# A Nanobody Against a MazG Helical Surface

The surface this nanobody covers is built from helices of the MazG nucleotide pyrophosphohydrolase of Cellulosilyticum, and it mixes hydrophobic and charged side chains. Every structure and binding outcome here is a computational prediction, not a measurement.

Target sequence: MGLVELYQSYSEINRDYMTFIEETVSIDFKNNQPEEILQLLTQAKKGFEELIAASNEIELREADETNFKDLKYLLVDALFLAIDLLDFYKAGEEGRFKMRVLNHLNKKRRAEMFNEANQMGCPIKQM

Starting nanobody: EVQLVESGGGLVQPGGSLRLSCAASGRTFSLYIMGWFRQAPGKGRELVASISRIGTDTYYPDSVEGRFTISRDNAKRMVYLQMNSLRAEDTAVYYCAASTSDDFDDGYSYWGQGTQVTVSS

Numbering is sequential along each chain and follows no antibody scheme. Changes are always in the nanobody, and each variant is built from and compared with the running best.

## 1. Arginine 53 to asparagine

Arg53, in CDR2, forms a salt bridge with the target's Glu50, hydrogen-bonds to Gln43 and lies against Lys46. In the asparagine variant, predicted recognition of the target is poorer. Asn53 touches Gly47 and keeps a backbone hydrogen bond to Glu50, but it is probably too short to reach Gln43 and has no charge for the salt bridge.

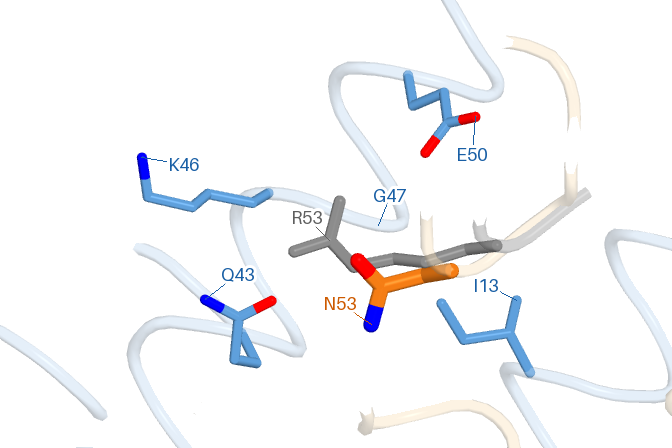
Arginine 53 to asparagine near target Gln43, Lys46 and Glu50, with the old side chain gray, the new one orange and target residues blue. Dashes in these pictures mark polar contacts in a single prediction; only those that persist from model to model count as bonds in the text.

## 2. Threonine 28 to serine, arginine 53 to lysine

Thr28, in CDR1, rests on the target's Leu40, while Arg53 pairs with Glu50. These substitutions greatly reduce predicted affinity. The model finds no reliable placement for the nanobody, so neither the lost methyl group nor the lost guanidinium group can be singled out.

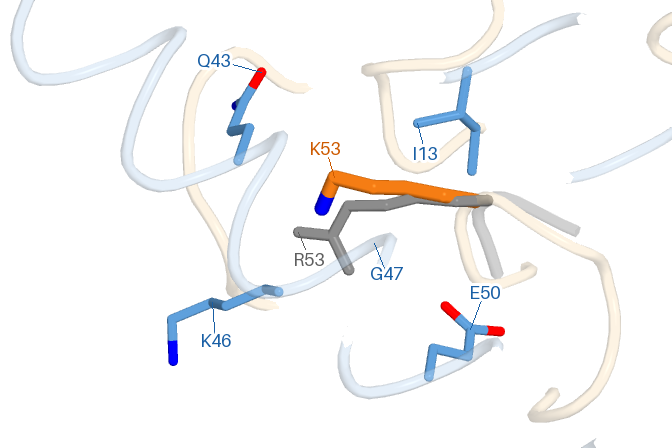
Arginine 53 to lysine, with target Gln43, Lys46 and Glu50.

## 3. Isoleucine 54 to phenylalanine

Ile54, in CDR2, nestles among the target's Met1, Ser9, Glu50 and Leu51. Given phenylalanine, the model expects sharply diminished binding. No dependable complex emerges. Both residues are hydrophobic, so the difficulty may be one of shape.

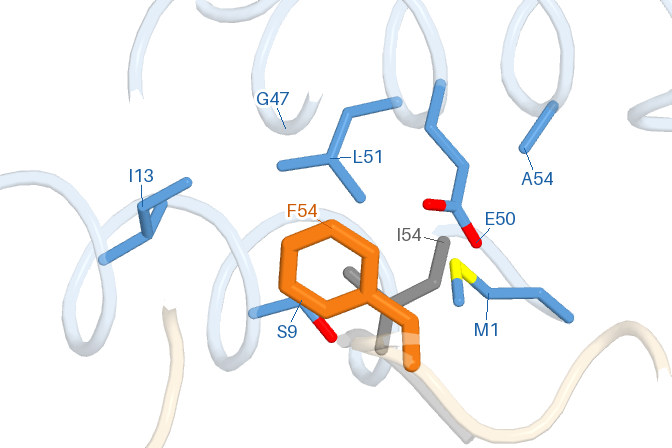
Isoleucine 54 to phenylalanine, with target Met1, Ser9, Glu50 and Leu51.

## 4. Isoleucine 54 to tyrosine, threonine 100 to asparagine, serine 101 to glutamine

Ile54 sits against the target's Leu51. In CDR3, Thr100 touches Gln39 and bonds through its backbone to Gln43, which Ser101 only grazes. Predicted recognition is much poorer, and the binding geometry is uncertain. Another ring at 54 is a plausible cause, although the CDR3 changes may contribute.

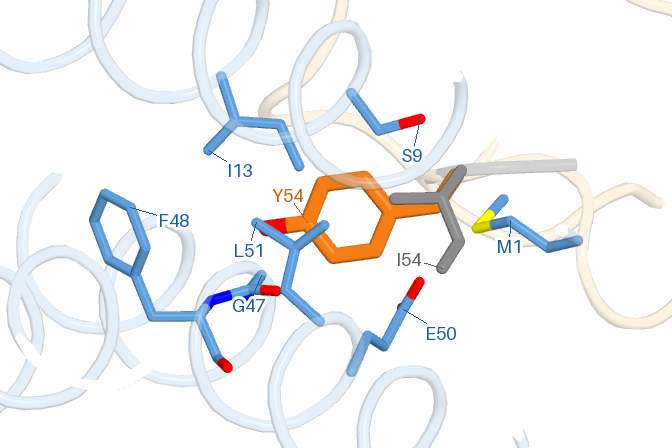
Isoleucine 54 to tyrosine, laid onto the earlier design's pose, with target Ser9, Ile13 and Leu51.

## 5. Arginine 53 to glycine

This change removes the side chain that spans the target's Gln43, Lys46 and Glu50. The substitution reduces predicted affinity. Gly53 makes no lasting contact, and new hydrophobic contacts elsewhere, such as Ile54 with the target's Ile13, apparently fail to replace arginine's polar bonds.

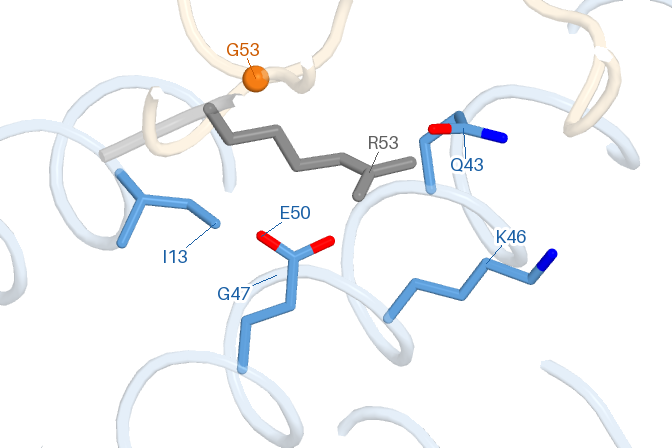
Arginine 53 to glycine, with target Gln43, Lys46 and Glu50.

## 6. Threonine 28 to phenylalanine

Thr28 leans on the target's Leu40. Given phenylalanine, the model expects improved binding, and this variant becomes the running best. The ring keeps Leu40 and also reaches Asp16 and Phe20. Covering more of this hydrophobic patch probably outweighs the contacts that the nanobody's Leu31 and Tyr32 give up.

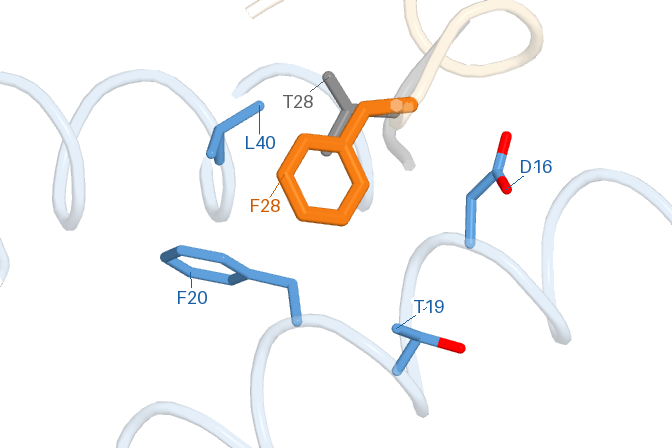
Threonine 28 to phenylalanine, with target Asp16, Phe20 and Leu40.

## 7. Isoleucine 54 to threonine

Ile54 lies against the target's Leu51 and its neighbors. In the threonine variant, predicted recognition is far poorer. The model cannot settle on a docking arrangement. Threonine is branched like isoleucine but smaller and polar, which suggests that branching alone does not satisfy this site.

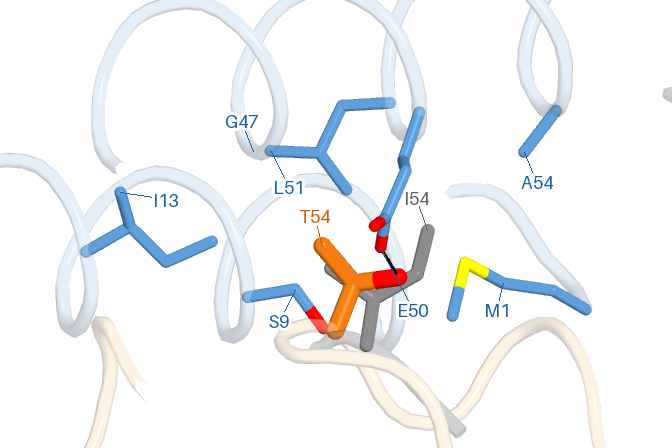
Isoleucine 54 to threonine, with target Ile13, Glu50 and Leu51.

## 8. Phenylalanine 28 to threonine, serine 101 to leucine

Phe28 covers the target's Asp16, Phe20 and Leu40, while Ser101 brushes Gln43. The substitutions greatly reduce predicted affinity and leave no trustworthy structure of the complex. This variant differs from the starting nanobody only by Leu101, so leucine seems poorly tolerated there, although the contacts do not say why.

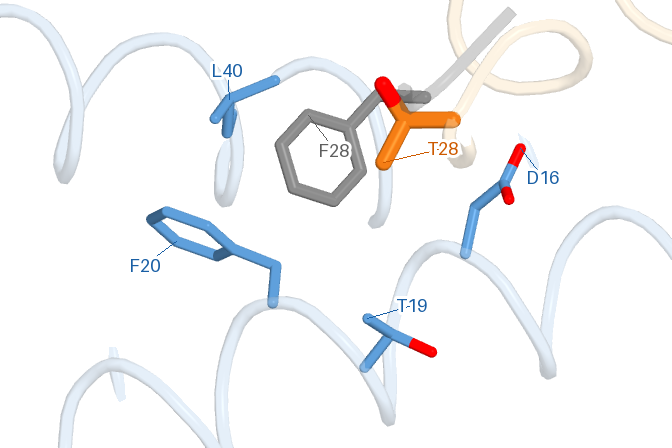
Phenylalanine 28 to threonine, laid onto the earlier design's pose, with target Asp16, Phe20 and Leu40.

## 9. Leucine 31 to tryptophan, threonine 100 to asparagine

Leu31, in CDR1, touches the target's Asp16 and Ala44, and Thr100 meets Gln39 and Gln43. Given these changes, the model expects diminished binding. Trp31 spreads onto Ile13, Tyr17, Leu40 and Gln43, and Asn100 makes backbone hydrogen bonds to both glutamines. However, the nanobody's Ser30 loses Glu12 and Ile13. The large indole may displace its neighbor, but neither change is tested alone.

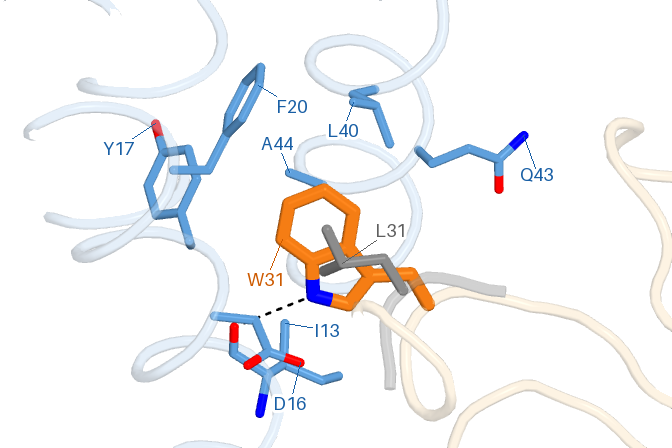
Leucine 31 to tryptophan, with target Ile13, Tyr17, Leu40 and Ala44.

## 10. Serine 30 to threonine, leucine 31 to phenylalanine

Ser30 hydrogen-bonds to the target's Asp16 and the backbone of Glu12, while Leu31 touches Asp16 and Ala44. Predicted recognition is better, and both changes enter the running best. Thr30 keeps a hydrogen bond to Asp16 and lies against Glu12 and Ile13. Phe31 adds Tyr17, Phe20 and Leu40. The pair probably fills the hydrophobic space between the helices while preserving a polar anchor.

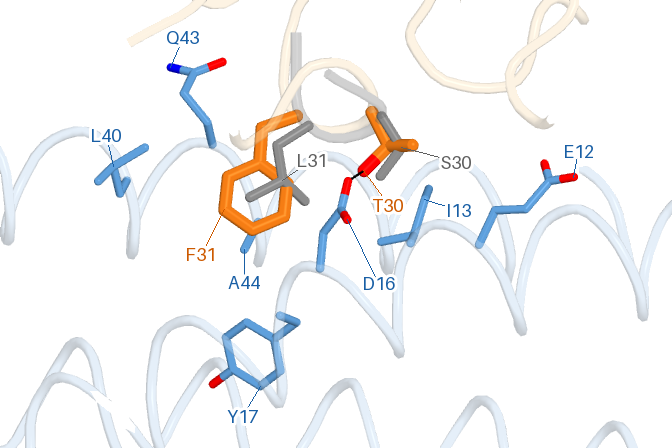
Leucine 31 to phenylalanine and serine 30 to threonine, with target Asp16, Tyr17 and Leu40.

## 11. Phenylalanine 28 to threonine, phenylalanine 31 to leucine, isoleucine 54 to phenylalanine

Phe28 and Phe31 share the target's Phe20 and Leu40, and Ile54 meets Ser9, Glu50 and Leu51. The substitutions greatly reduce predicted affinity. Neither Thr28 nor Leu31 reaches Phe20. Phe54 gains Ile13 and Gly47, but it and its neighbor Arg53 both lose their backbone hydrogen bonds to Glu50. Weaker hydrophobic coverage and a disturbed CDR2 could both contribute.

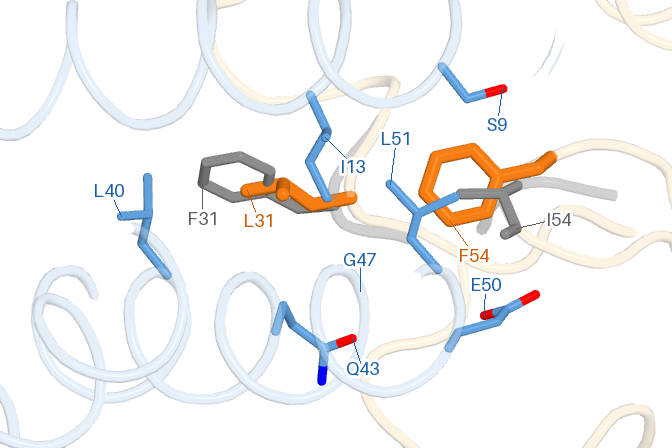
Isoleucine 54 to phenylalanine and phenylalanine 31 to leucine, with target Ile13, Leu40, Glu50 and Leu51.

## 12. Arginine 27 to lysine, phenylalanine 28 to threonine, serine 52 to asparagine

Arg27 forms a salt bridge with the target's Glu23, Phe28 covers Phe20 and Leu40, and Ser52 skims Glu50. Given these changes, the model expects improved binding, and all three pass into the running best. Lys27 keeps the salt bridge and also lies against Glu23, Asn52 settles against Glu50, and Thr28 retains Leu40. The credit cannot be divided, but with Phe31 covering Phe20, a ring at 28 appears dispensable.

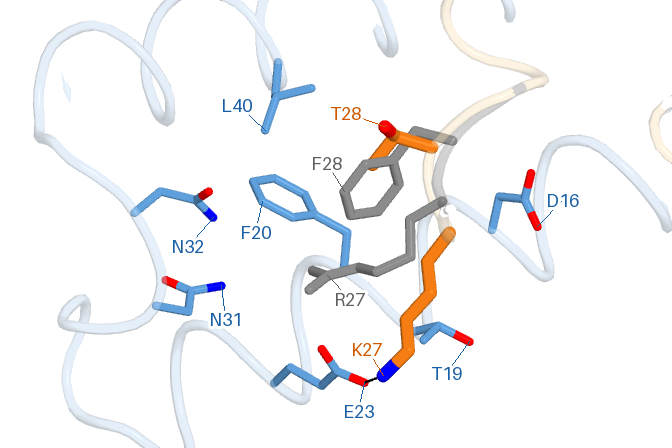
Phenylalanine 28 to threonine and arginine 27 to lysine, with target Phe20, Glu23 and Leu40.

## 13. Phenylalanine 29 to tyrosine, tyrosine 32 to valine, threonine 56 to lysine

Phe29 makes slight contact with the target's Asp16, as does Tyr32 with Gln39, Leu40 and Gln43. Thr56 touches Met1. Predicted recognition is much poorer, with no credible bound arrangement. Such light contacts do not explain the loss, though the two aromatic residues may help shape CDR1.

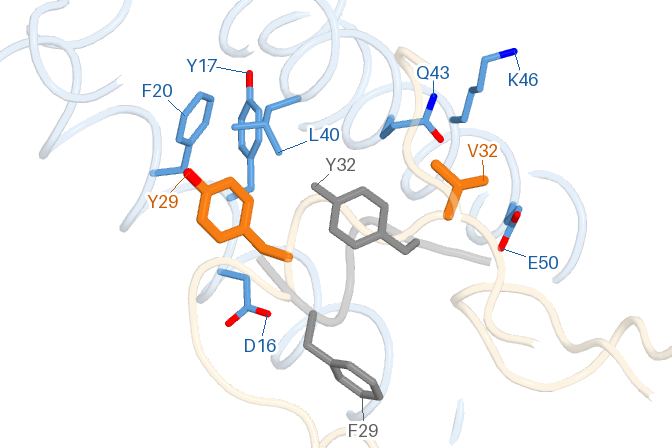
Phenylalanine 29 to tyrosine and tyrosine 32 to valine, laid onto the earlier design's pose, with target Asp16, Leu40 and Gln43.

## 14. Threonine 30 to serine, arginine 53 to lysine

Thr30 touches the target's Ile13 and bonds to Asp16. Arg53 pairs with Glu50 and bonds to both the side chain and backbone of Gln43. The substitutions greatly reduce predicted affinity. Ser30 keeps the same contacts, and Lys53 keeps the salt bridge but loses Gly47 and the bond to the Gln43 backbone. Arginine's broader hydrogen-bonding group may matter, yet these small differences hardly explain so large a drop.

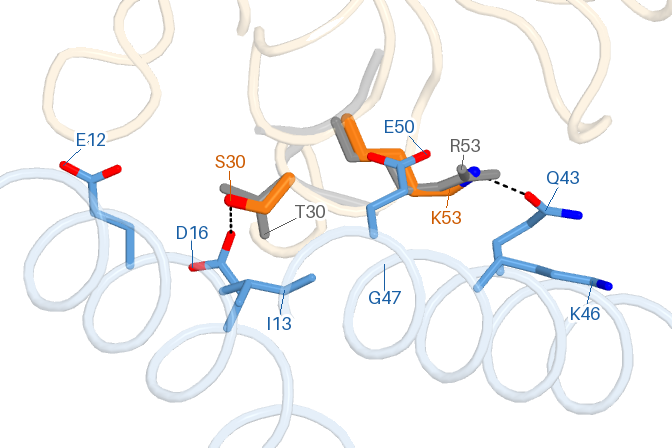
Arginine 53 to lysine and threonine 30 to serine, with target Asp16, Gln43 and Glu50.

## 15. Phenylalanine 31 to tryptophan, isoleucine 54 to leucine, serine 101 to proline

Phe31 sits among the target's Tyr17, Phe20, Leu40 and Ala44. Ile54 meets Ile13, Glu50 and Leu51, and Ser101 lies at the edge of Gln43. Given these changes, the model expects sharply diminished binding. It offers no reliable complex, so added bulk, altered branching and a constrained CDR3 backbone all remain possible causes.

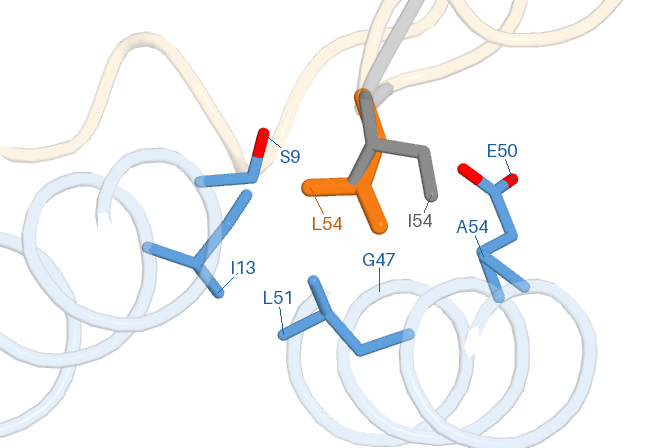
Isoleucine 54 to leucine, laid onto the earlier design's pose, with target Ile13, Glu50 and Leu51.

## What the target wants

The best design overall is variant 12, which has a confidently modelled interface and far better predicted binding than the start. It differs from the start by Lys27, Thr30, Phe31 and Asn52.

Final nanobody: EVQLVESGGGLVQPGGSLRLSCAASGKTFTFYIMGWFRQAPGKGRELVASINRIGTDTYYPDSVEGRFTISRDNAKRMVYLQMNSLRAEDTAVYYCAASTSDDFDDGYSYWGQGTQVTVSS

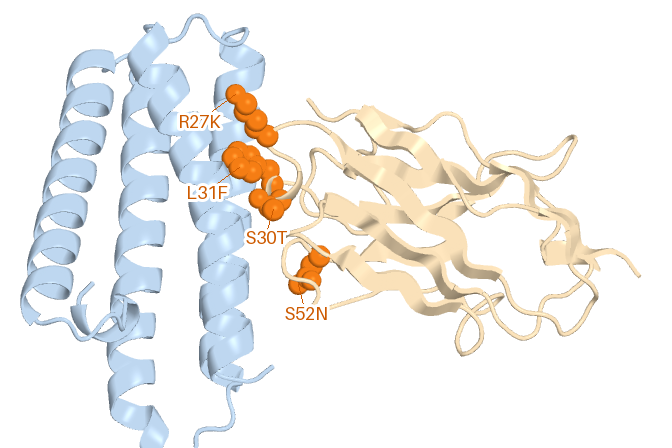
The whole final complex, with the target pale blue, the nanobody pale orange and side chains that differ from the start as orange spheres.

In CDR1, the predictions favor an aromatic ring over the target's Phe20 and Leu40, supplied by Phe31 in the best design and earlier by Phe28. Beside it, they favor a small hydroxyl-bearing residue at 30, here threonine, bonded to Asp16, and a positive charge at 27 facing Glu23.

In CDR2, they favor arginine at 53, linking the target's Gln43 and Glu50, and isoleucine at 54, against Ile13 and Leu51. Every variant that replaces either one fares worse. Asn52 adds contact with Glu50. The nanobody's Arg77 and Asp102 form further salt bridges with Asp16 and Lys46, although neither is varied.

The predictions argue against shortening the side chain at 53 and against aromatic or polar residues at 54. Tryptophan at 31 and replacements of Ser101 also appear only in poorer variants, though always alongside other changes. A larger contact area, in itself, does not ensure better predicted binding to this surface.